# Editing a nanobody against GTP cyclohydrolase 1

The target was GTP cyclohydrolase 1 from Actinomycetota.

Target sequence: MTSTATLHAVEDDPVDRARAMSAVADLLIALGYDVADEHLADTPRRVVDALIDMTTSHPFVMTTFPNDERYDQPVVVRGIRFTSLCEHHLLPFRGEVDVAYLPGTRLVGLSKLARVVERHARRLQVQERMTVQIADDLEEALDPRGVAVVVRAEHLCMSIRGVRTPGAETRTAAVRGAFQNDPELRFALRTETSGRMP

Starting nanobody, numbered sequentially along the chain: QVQLVESGGGLVQAGGSLRLSCAASGYTFSNYSMGWFRQAPGKEREGVAAMDDLSRYRLYADSVKGRFTISRDKGKNTVYLQMDSLKPEDTATYYCAASRLLGDDGNFKHWGQGTQVTVSS

Modelled complex:
Amino acid sequence: MTSTATLHAVEDDPVDRARAMSAVADLLIALGYDVADEHLADTPRRVVDALIDMTTSHPFVMTTFPNDERYDQPVVVRGIRFTSLCEHHLLPFRGEVDVAYLPGTRLVGLSKLARVVERHARRLQVQERMTVQIADDLEEALDPRGVAVVVRAEHLCMSIRGVRTPGAETRTAAVRGAFQNDPELRFALRTETSGRMP
Amino acid sequence: QVQLVESGGGLVQAGGSLRLSCAASGYTFSNYSMGWFRQAPGKEREGVAAMDDLSRYRLYADSVKGRFTISRDKGKNTVYLQMDSLKPEDTATYYCAASRLLGDDGNFKHWGQGTQVTVSS
């Protein structure tokens, strides 16, 4: 039975590429560069292409399955790699996300956990916000008994400018439900990485 | 919990325009896909328009394409449906809906109470 009308995309791409390229060229000129130089002629296009790539993620369907076997242990995916773009400097930060949930009535395909990370990483971001957004998505989509998200990342603004602390790692976490109330669940999530300096 | 409240409905003559608003409140604001649905008496509820949380993708039902425009106010939890060139067949209760992610069934997680739009011939 078809109870809803079929929706069709109406493409209204919000990105004005020509304007973006002109703005990058103007920035280079203001910084004292000759954009007619053969080595810089394509730089505005390349910069715009890279920024669009880093701030675009593909839609996906959050497929879930019934937890008919009543699996009751944490489902954990560690080491989901990501790169994001810091909204303060437009410099990258990159690292890994560990995601865990304690199932209620639904299970999710493990690749979908990585897609949720990618959804929030591929936009202008702040690490603390990205961490919370991943947890919020999982909490709403799965109605789980608990969720835990840990992000560990290096920020290029710390590595190459300002403080210049190569290798420094910023760690953020969001914990929900059973993970808030059970220190053993939280500790078990962290044991594989507890040997590293922060 | 996310709460959605529609406004802007009413009676309008065919060919006229209305703008519906949907104000969202609750736990989170900006990370939701938003949709408008409608239901005429005796009919099943149908999708009208939808927009992702970054406003990069917009979807419309064929019956409203070119006449209706979905939009979102930056920095607010408000989504709009601009309805132009209204026809009597657009008469329905219009509902706002929101979800962070969409599952296989395409159902939205949160729904408003609806606002009535009546288009007289």
């Amino acid at each position: 039975m078809t109870s809803t009308a079929t929706l069709h995309a109406v493409e209204d791409d919000p990105v004005d590429r020509a304007r973006a390229m002109s703005a990058v060229a103007d920035l280079l000129i203001a910084l004292g560069y000759d954009v007619a130089d053969e080595h810089l002629a394509d730089t505005p296009r390349r910069v715009v292409d890279a920024l669009i790539d880093m701030t675009t993620s593909h839609p996906f369907v959050m497929t879930t399955f019934p937890n008919d076997e009543r699996y009751d242990q944490p489902v954990v995916v560690r080491g989901i790699r990501f790169t994001s773009l810091c909204e303060h400097h437009l410099l990258p930060f990159r690292g890994e996300v560990d995601v865990a949930y304690l199932p209620g009535t639904r299970l999710v395909g493990l690749s979908k956990l990585a897609r949720v990370v990618e959804r929030h990483a591929r936009r202008l971001q702040v690490q603390e916000r990205m961490t919370v957004q991943i947890a919020d998505d999982l909490e709403e989509a799965l109605d789980p008994r608990g969720v835990a998200v840990v992000v560990r990342a290096e920020h290029l603004c710390m590595s190459i400018r300002g403080v210049r602390t190569p290798g420094a790692e910023t760690r953020t976490a969001a914990v929900r439900g059973a993970f808030q109330n059970d220190p053993e669940l939280r500790f078990a999530l962290r044991t594989e990485t507890s040997g590293r300096m922060p | 919990q996310v709460q959605l409240v529609e406004s802007g409905g009413g009676l309008v003559q065919a060919g006229g325009s209305l703008r519906l608003s949907c104000a969202a409140s609750g736990y989170t604001f900006s990370n939701y896909s938003m949709g408008w649905f409608r239901q005429a008496p005796g009919k099943e509820r149908e999708g009208v328009a939808a927009m992702d949380d970054l406003s990069r993708y917009r979807l419309y039902a064929d019956s409203v394409k070119g006449r209706f425009t979905i939009s979102r106010d930056k920095g607010k939890n408000t989504v709009y449906l601009q309805m132009d060139s209204l026809k009597p067949e657009d008469t329905a209760t219009y509902y706002c809906a929101a979800s962070r992610l969409l599952g296989d069934d395409g159902n939205f997680k949160h729904w408003g109470q609806g606002t009535q739009v009546t288009v007289s011939s």

All structures and binding effects here are computed predictions that experiments would still have to confirm.

## CDR1 and CDR2

The first edit, Asp53Glu in the binder's CDR2, was predicted to diminish binding. Both side chains formed salt bridges with the target's Arg119 and Arg123, but in CDR3, binder Leu102 lost its backbone hydrogen bond to target Met62. The longer acid may have shifted how the binder sat.

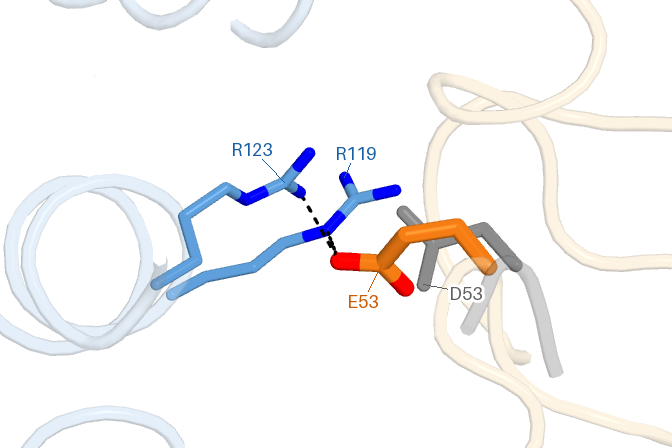
Asp53Glu beside Arg119 and Arg123, with the old side chain gray, the new one orange and target residues blue. Only one of the repeated predictions is pictured each time, with dashes for its possible hydrogen bonds; the discussion ignores those that don't recur across predictions.

Tyr32Leu, in CDR1, was expected to enhance affinity and became the best design so far. The tyrosine had hydrogen-bonded to target Glu140, whereas leucine made no steady contact. Binder Asp52 took over from Asp53 in pairing with target Arg119, and binder Leu54 also packed against that arginine. Removing the ring perhaps let CDR2 settle differently.

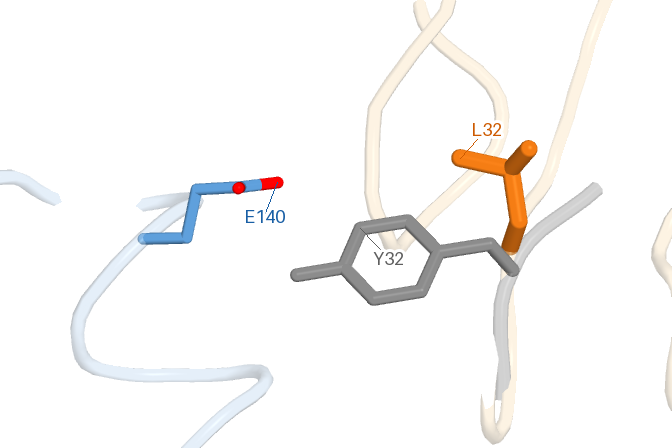
Tyr32Leu with the target's Glu140.

On that background, Leu59Ile in CDR2 was predicted to diminish binding sharply. Leucine had rested against the target's Leu7, Ala9 and Pro59. Isoleucine is just as hydrophobic but branches closer to the backbone, and it no longer reached the proline.

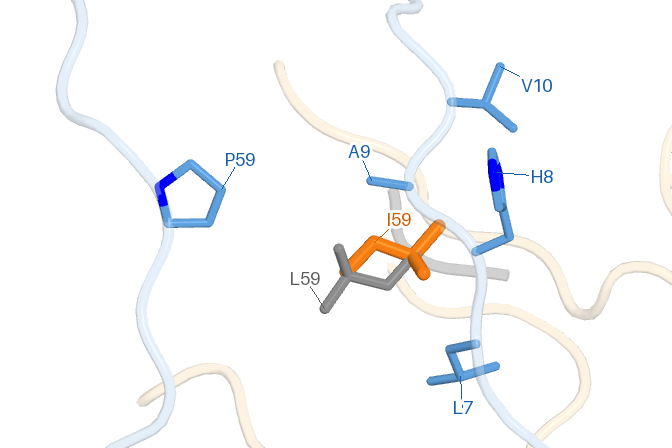
Leu59Ile with target residues Leu7 to Val10 and Pro59.

## CDR3 and the Arg119 contact

Phe108Tyr, in CDR3, left predicted affinity about the same and was not kept. Phenylalanine only grazed target Thr4, and tyrosine found no lasting partner, so the added hydroxyl apparently had little to offer.

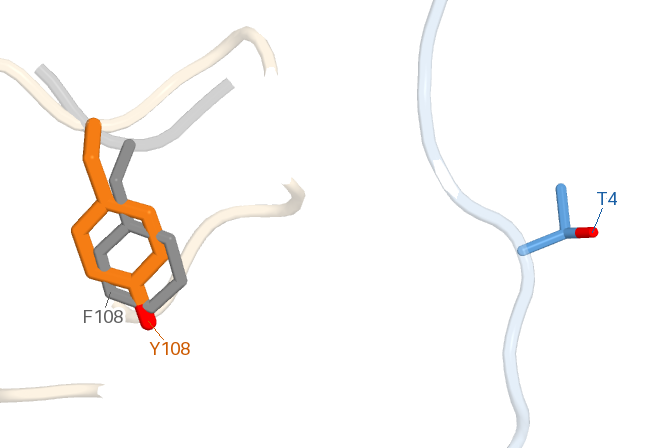
Phe108Tyr near the target's Thr4.

Back in CDR2, Asp52Ser was expected to reduce affinity. Aspartate had packed against target Arg119 and formed a salt bridge with it, while serine offered only a hydrogen bond. Binder Asp53 regained its own salt bridge to that arginine, but this seemingly did not replace a charge at position 52.

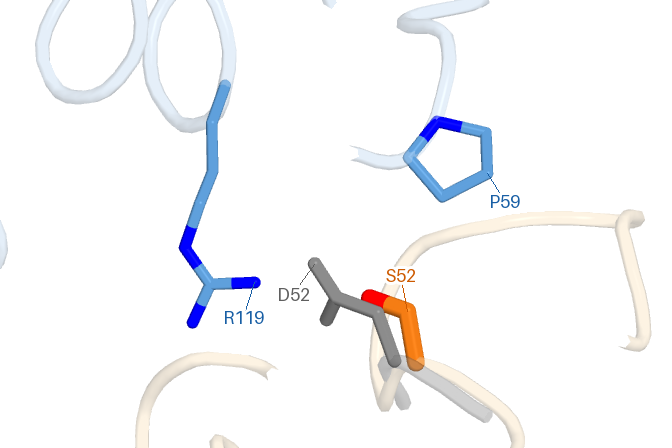
Asp52Ser with the target's Arg119 and Pro59.

Predicted binding hardly changed with Lys109Ala in CDR3, and the lysine stayed. Both residues packed against target Glu140. The lysine had formed no salt bridge there, which may be why its charge was dispensable.

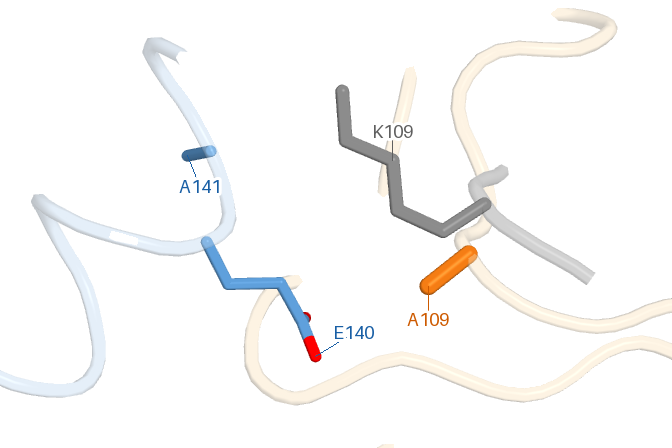
Lys109Ala beside the target's Glu140 and Ala141.

Leu102Ile, also in CDR3, was predicted to boost binding and joined Leu32 in the best design so far. The backbone hydrogen bond to target Met62 survived, while the side chain moved from target Phe60 to Val61. Isoleucine favors an extended backbone, which may suit this strand-like pairing.

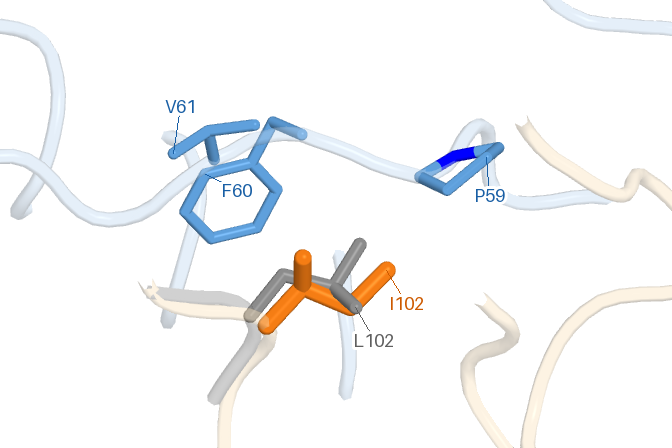
Leu102Ile alongside the target's Pro59, Phe60 and Val61.

## CDR2 along the Val10 to Pro59 surface

A large reduction in affinity was expected from Ser55Trp. The binder's serine had hydrogen-bonded to the backbone of target Ser57. Tryptophan gave that up to lie against target Pro59, and neighboring binder Arg56 lost its salt bridge to target Glu11. The bulky ring probably disturbed a closely fitted loop.

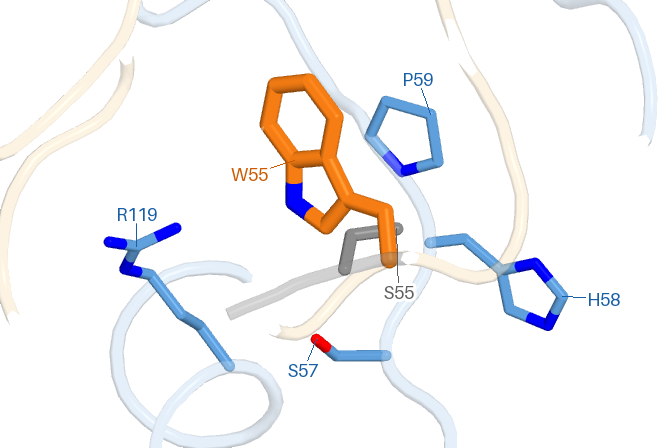
Ser55Trp with the target's Ser57, His58, Pro59 and Arg119.

Tyr57Arg was predicted to diminish binding. The binder's tyrosine had packed against the target's Val10, Glu11, His58 and Pro59. Arginine retained most of that packing, added a salt bridge to Glu11 and hydrogen-bonded to His58. Those polar gains apparently could not substitute for a broad, rigid ring.

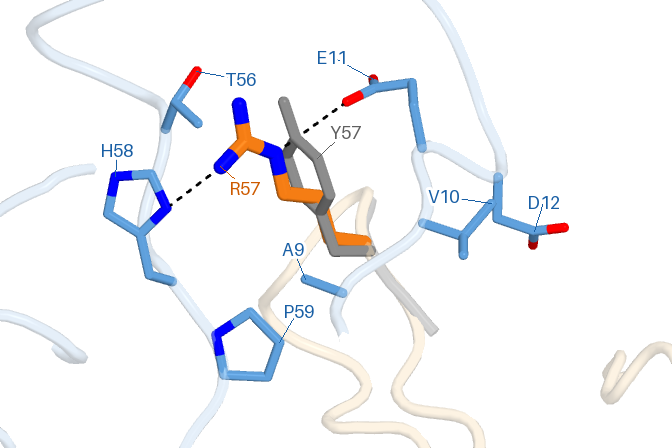
Tyr57Arg among the target's Val10, Glu11, His58 and Pro59.

At the same position, Tyr57Leu was expected to reduce affinity substantially. Leucine reached only target Glu11 and Pro59, and the salt bridge from binder Arg56 to Glu11 disappeared. Together, these variants suggest that the site needs a side chain spanning Val10 to His58, with an aromatic ring fitting best.

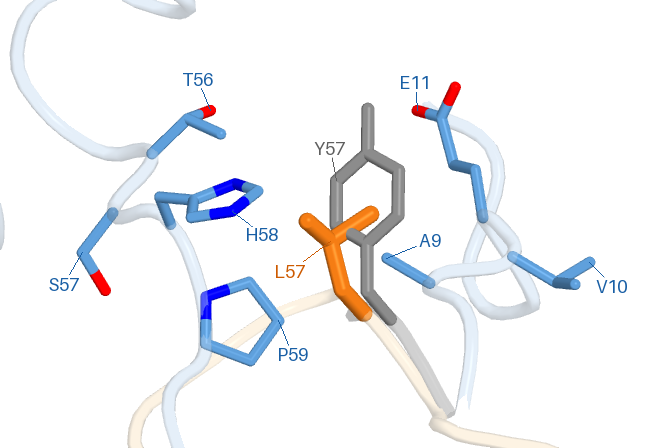
Tyr57Leu with the target's Val10, Glu11, His58 and Pro59.

## CDR3 and the CDR2 strand

With Leu101Pro in CDR3, binding was predicted to diminish greatly. Leucine had nestled among the target's Met62, Val116, Arg119 and Asp137, but proline lost touch with Val116 and Arg119. Its short ring probably underfilled the site and may also have bent the loop, since binder Ile102 came away from target Val61.

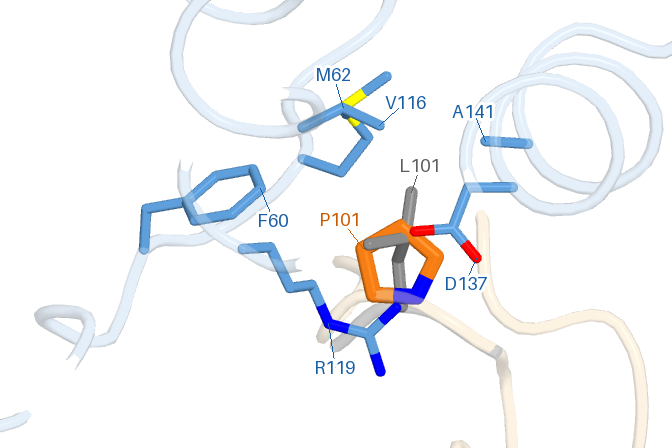
Leu101Pro with the target's Met62, Val116, Arg119 and Asp137.

Asp104Asn, further along CDR3, was expected to leave affinity essentially unchanged and was not carried forward. Aspartate brushed the target's Thr4, Val61 and Thr63, and asparagine made similarly faint contact with Met1 and Val61 to Thr64. Charge seemed to matter little here.

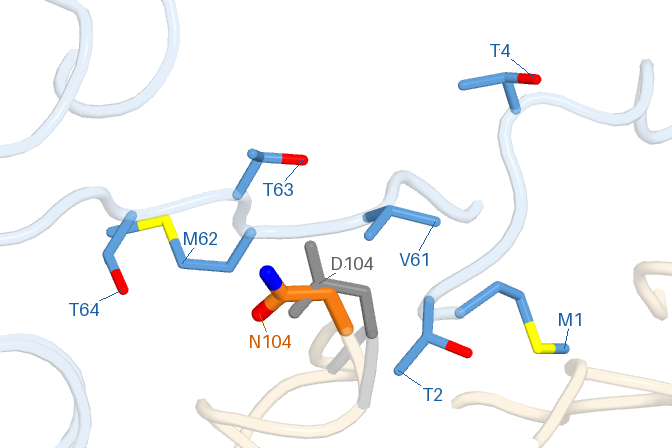
Asp104Asn near the target's Met1, Thr4 and Val61 to Thr64.

Leu59Val, in CDR2, was predicted to diminish binding severely. Valine kept the packing against target Leu7 and Ala9 and added His8, but it lost target Pro59, just as isoleucine had. Binder Ser55, Arg56 and Ile102 also lost contacts. Both substitutes branch at the beta carbon, which suggests that leucine's shape mattered more than hydrophobicity alone.

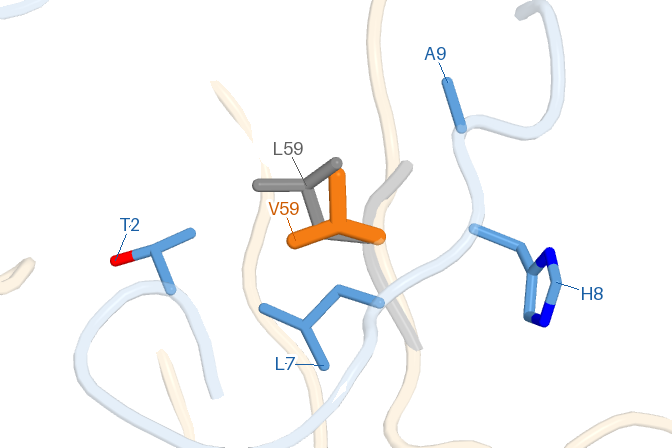
Leu59Val with the target's Leu7, His8 and Ala9, the old binder overlaid on the new pose.

Arg100Trp in CDR3 was expected to reduce affinity by a wide margin. Tryptophan still packed against the target's Asp136, Asp137 and Glu140, but the salt bridge to Asp137 vanished, along with hydrogen bonds from the binder backbone to target Arg119 and Glu140. A neutral ring was presumably a poor partner for this acidic patch.

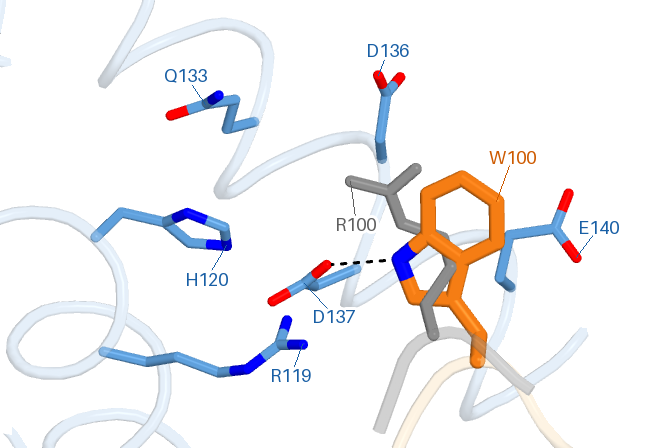
Arg100Trp with the target's Arg119, Asp136, Asp137 and Glu140.

## Around Arg119 and Arg123

Leu32Lys, in CDR1, was predicted to boost binding and became the best design so far, with Ile102 retained. Leucine had lacked a steady contact, and lysine only skimmed target Arg119, although binder Asp52 resumed packing against that arginine. These small changes do not clearly explain the gain.

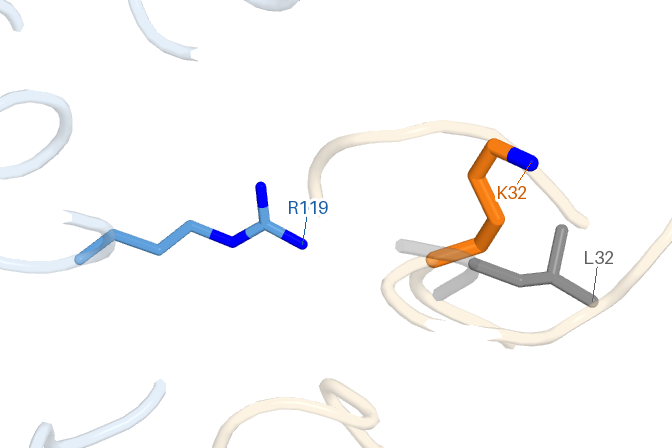
Leu32Lys near the target's Arg119.

Leu54Ile in CDR2 was expected to reduce affinity. Both side chains lay against the target's Arg119 and Arg123, whose aliphatic stems can accommodate a hydrophobic partner. Binder Tyr57 lost its packing against target Thr56, so the different branching may have nudged the loop, though the contacts leave the cause uncertain.

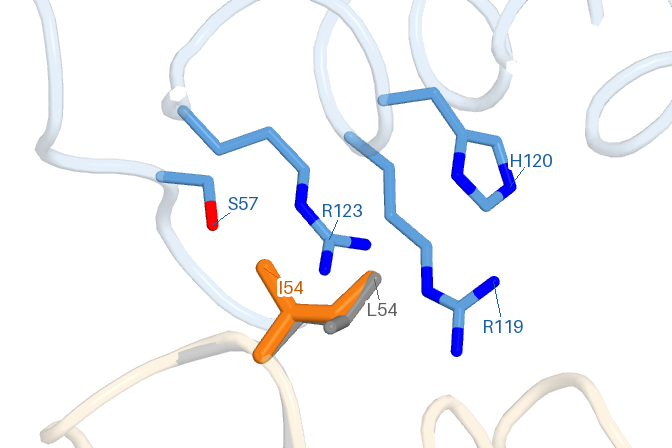
Leu54Ile with the target's Arg119, His120 and Arg123.

## The assembled complex

The best design overall carried Tyr32Lys, reached by way of leucine, and Leu102Ile. It was predicted to bind far better than the starting nanobody, and its interface was modelled with confidence.

Final sequence: QVQLVESGGGLVQAGGSLRLSCAASGYTFSNKSMGWFRQAPGKEREGVAAMDDLSRYRLYADSVKGRFTISRDKGKNTVYLQMDSLKPEDTATYYCAASRLIGDDGNFKHWGQGTQVTVSS

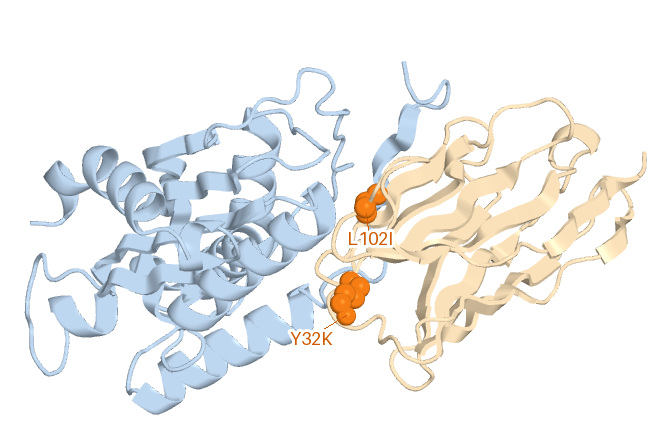
The final complex, with the target pale blue, the binder pale orange and the side chains that differ from the start as orange spheres.

## What this target wants

The predictions favor a binder that pairs backbone to backbone with the target's His8, Val10 and Asp12, through binder Tyr60, Arg58 and Arg56, and with target Met62 through position 102. Around that pairing, they favor a small hydrogen-bonding serine at binder position 55, an aromatic tyrosine at 57, and leucine at 59 to reach target Pro59.

Against the target's helices, the preferred binder residues were aspartate at 52 for Arg119, leucine at 54 against Arg119 and Arg123, arginine at 100 for the acidic patch around Asp137, and leucine at 101 between Met62 and Val116. Isoleucine was favored over leucine at 102, and lysine over leucine or tyrosine at 32. Binder positions 104, 108 and 109 tolerated the edits tried.

The predictions argue against beta-branching at binder positions 54 and 59, a longer acid at 53, bulk at 55, losing the ring at 57, proline at 101, and removing the charge at 52 or 100.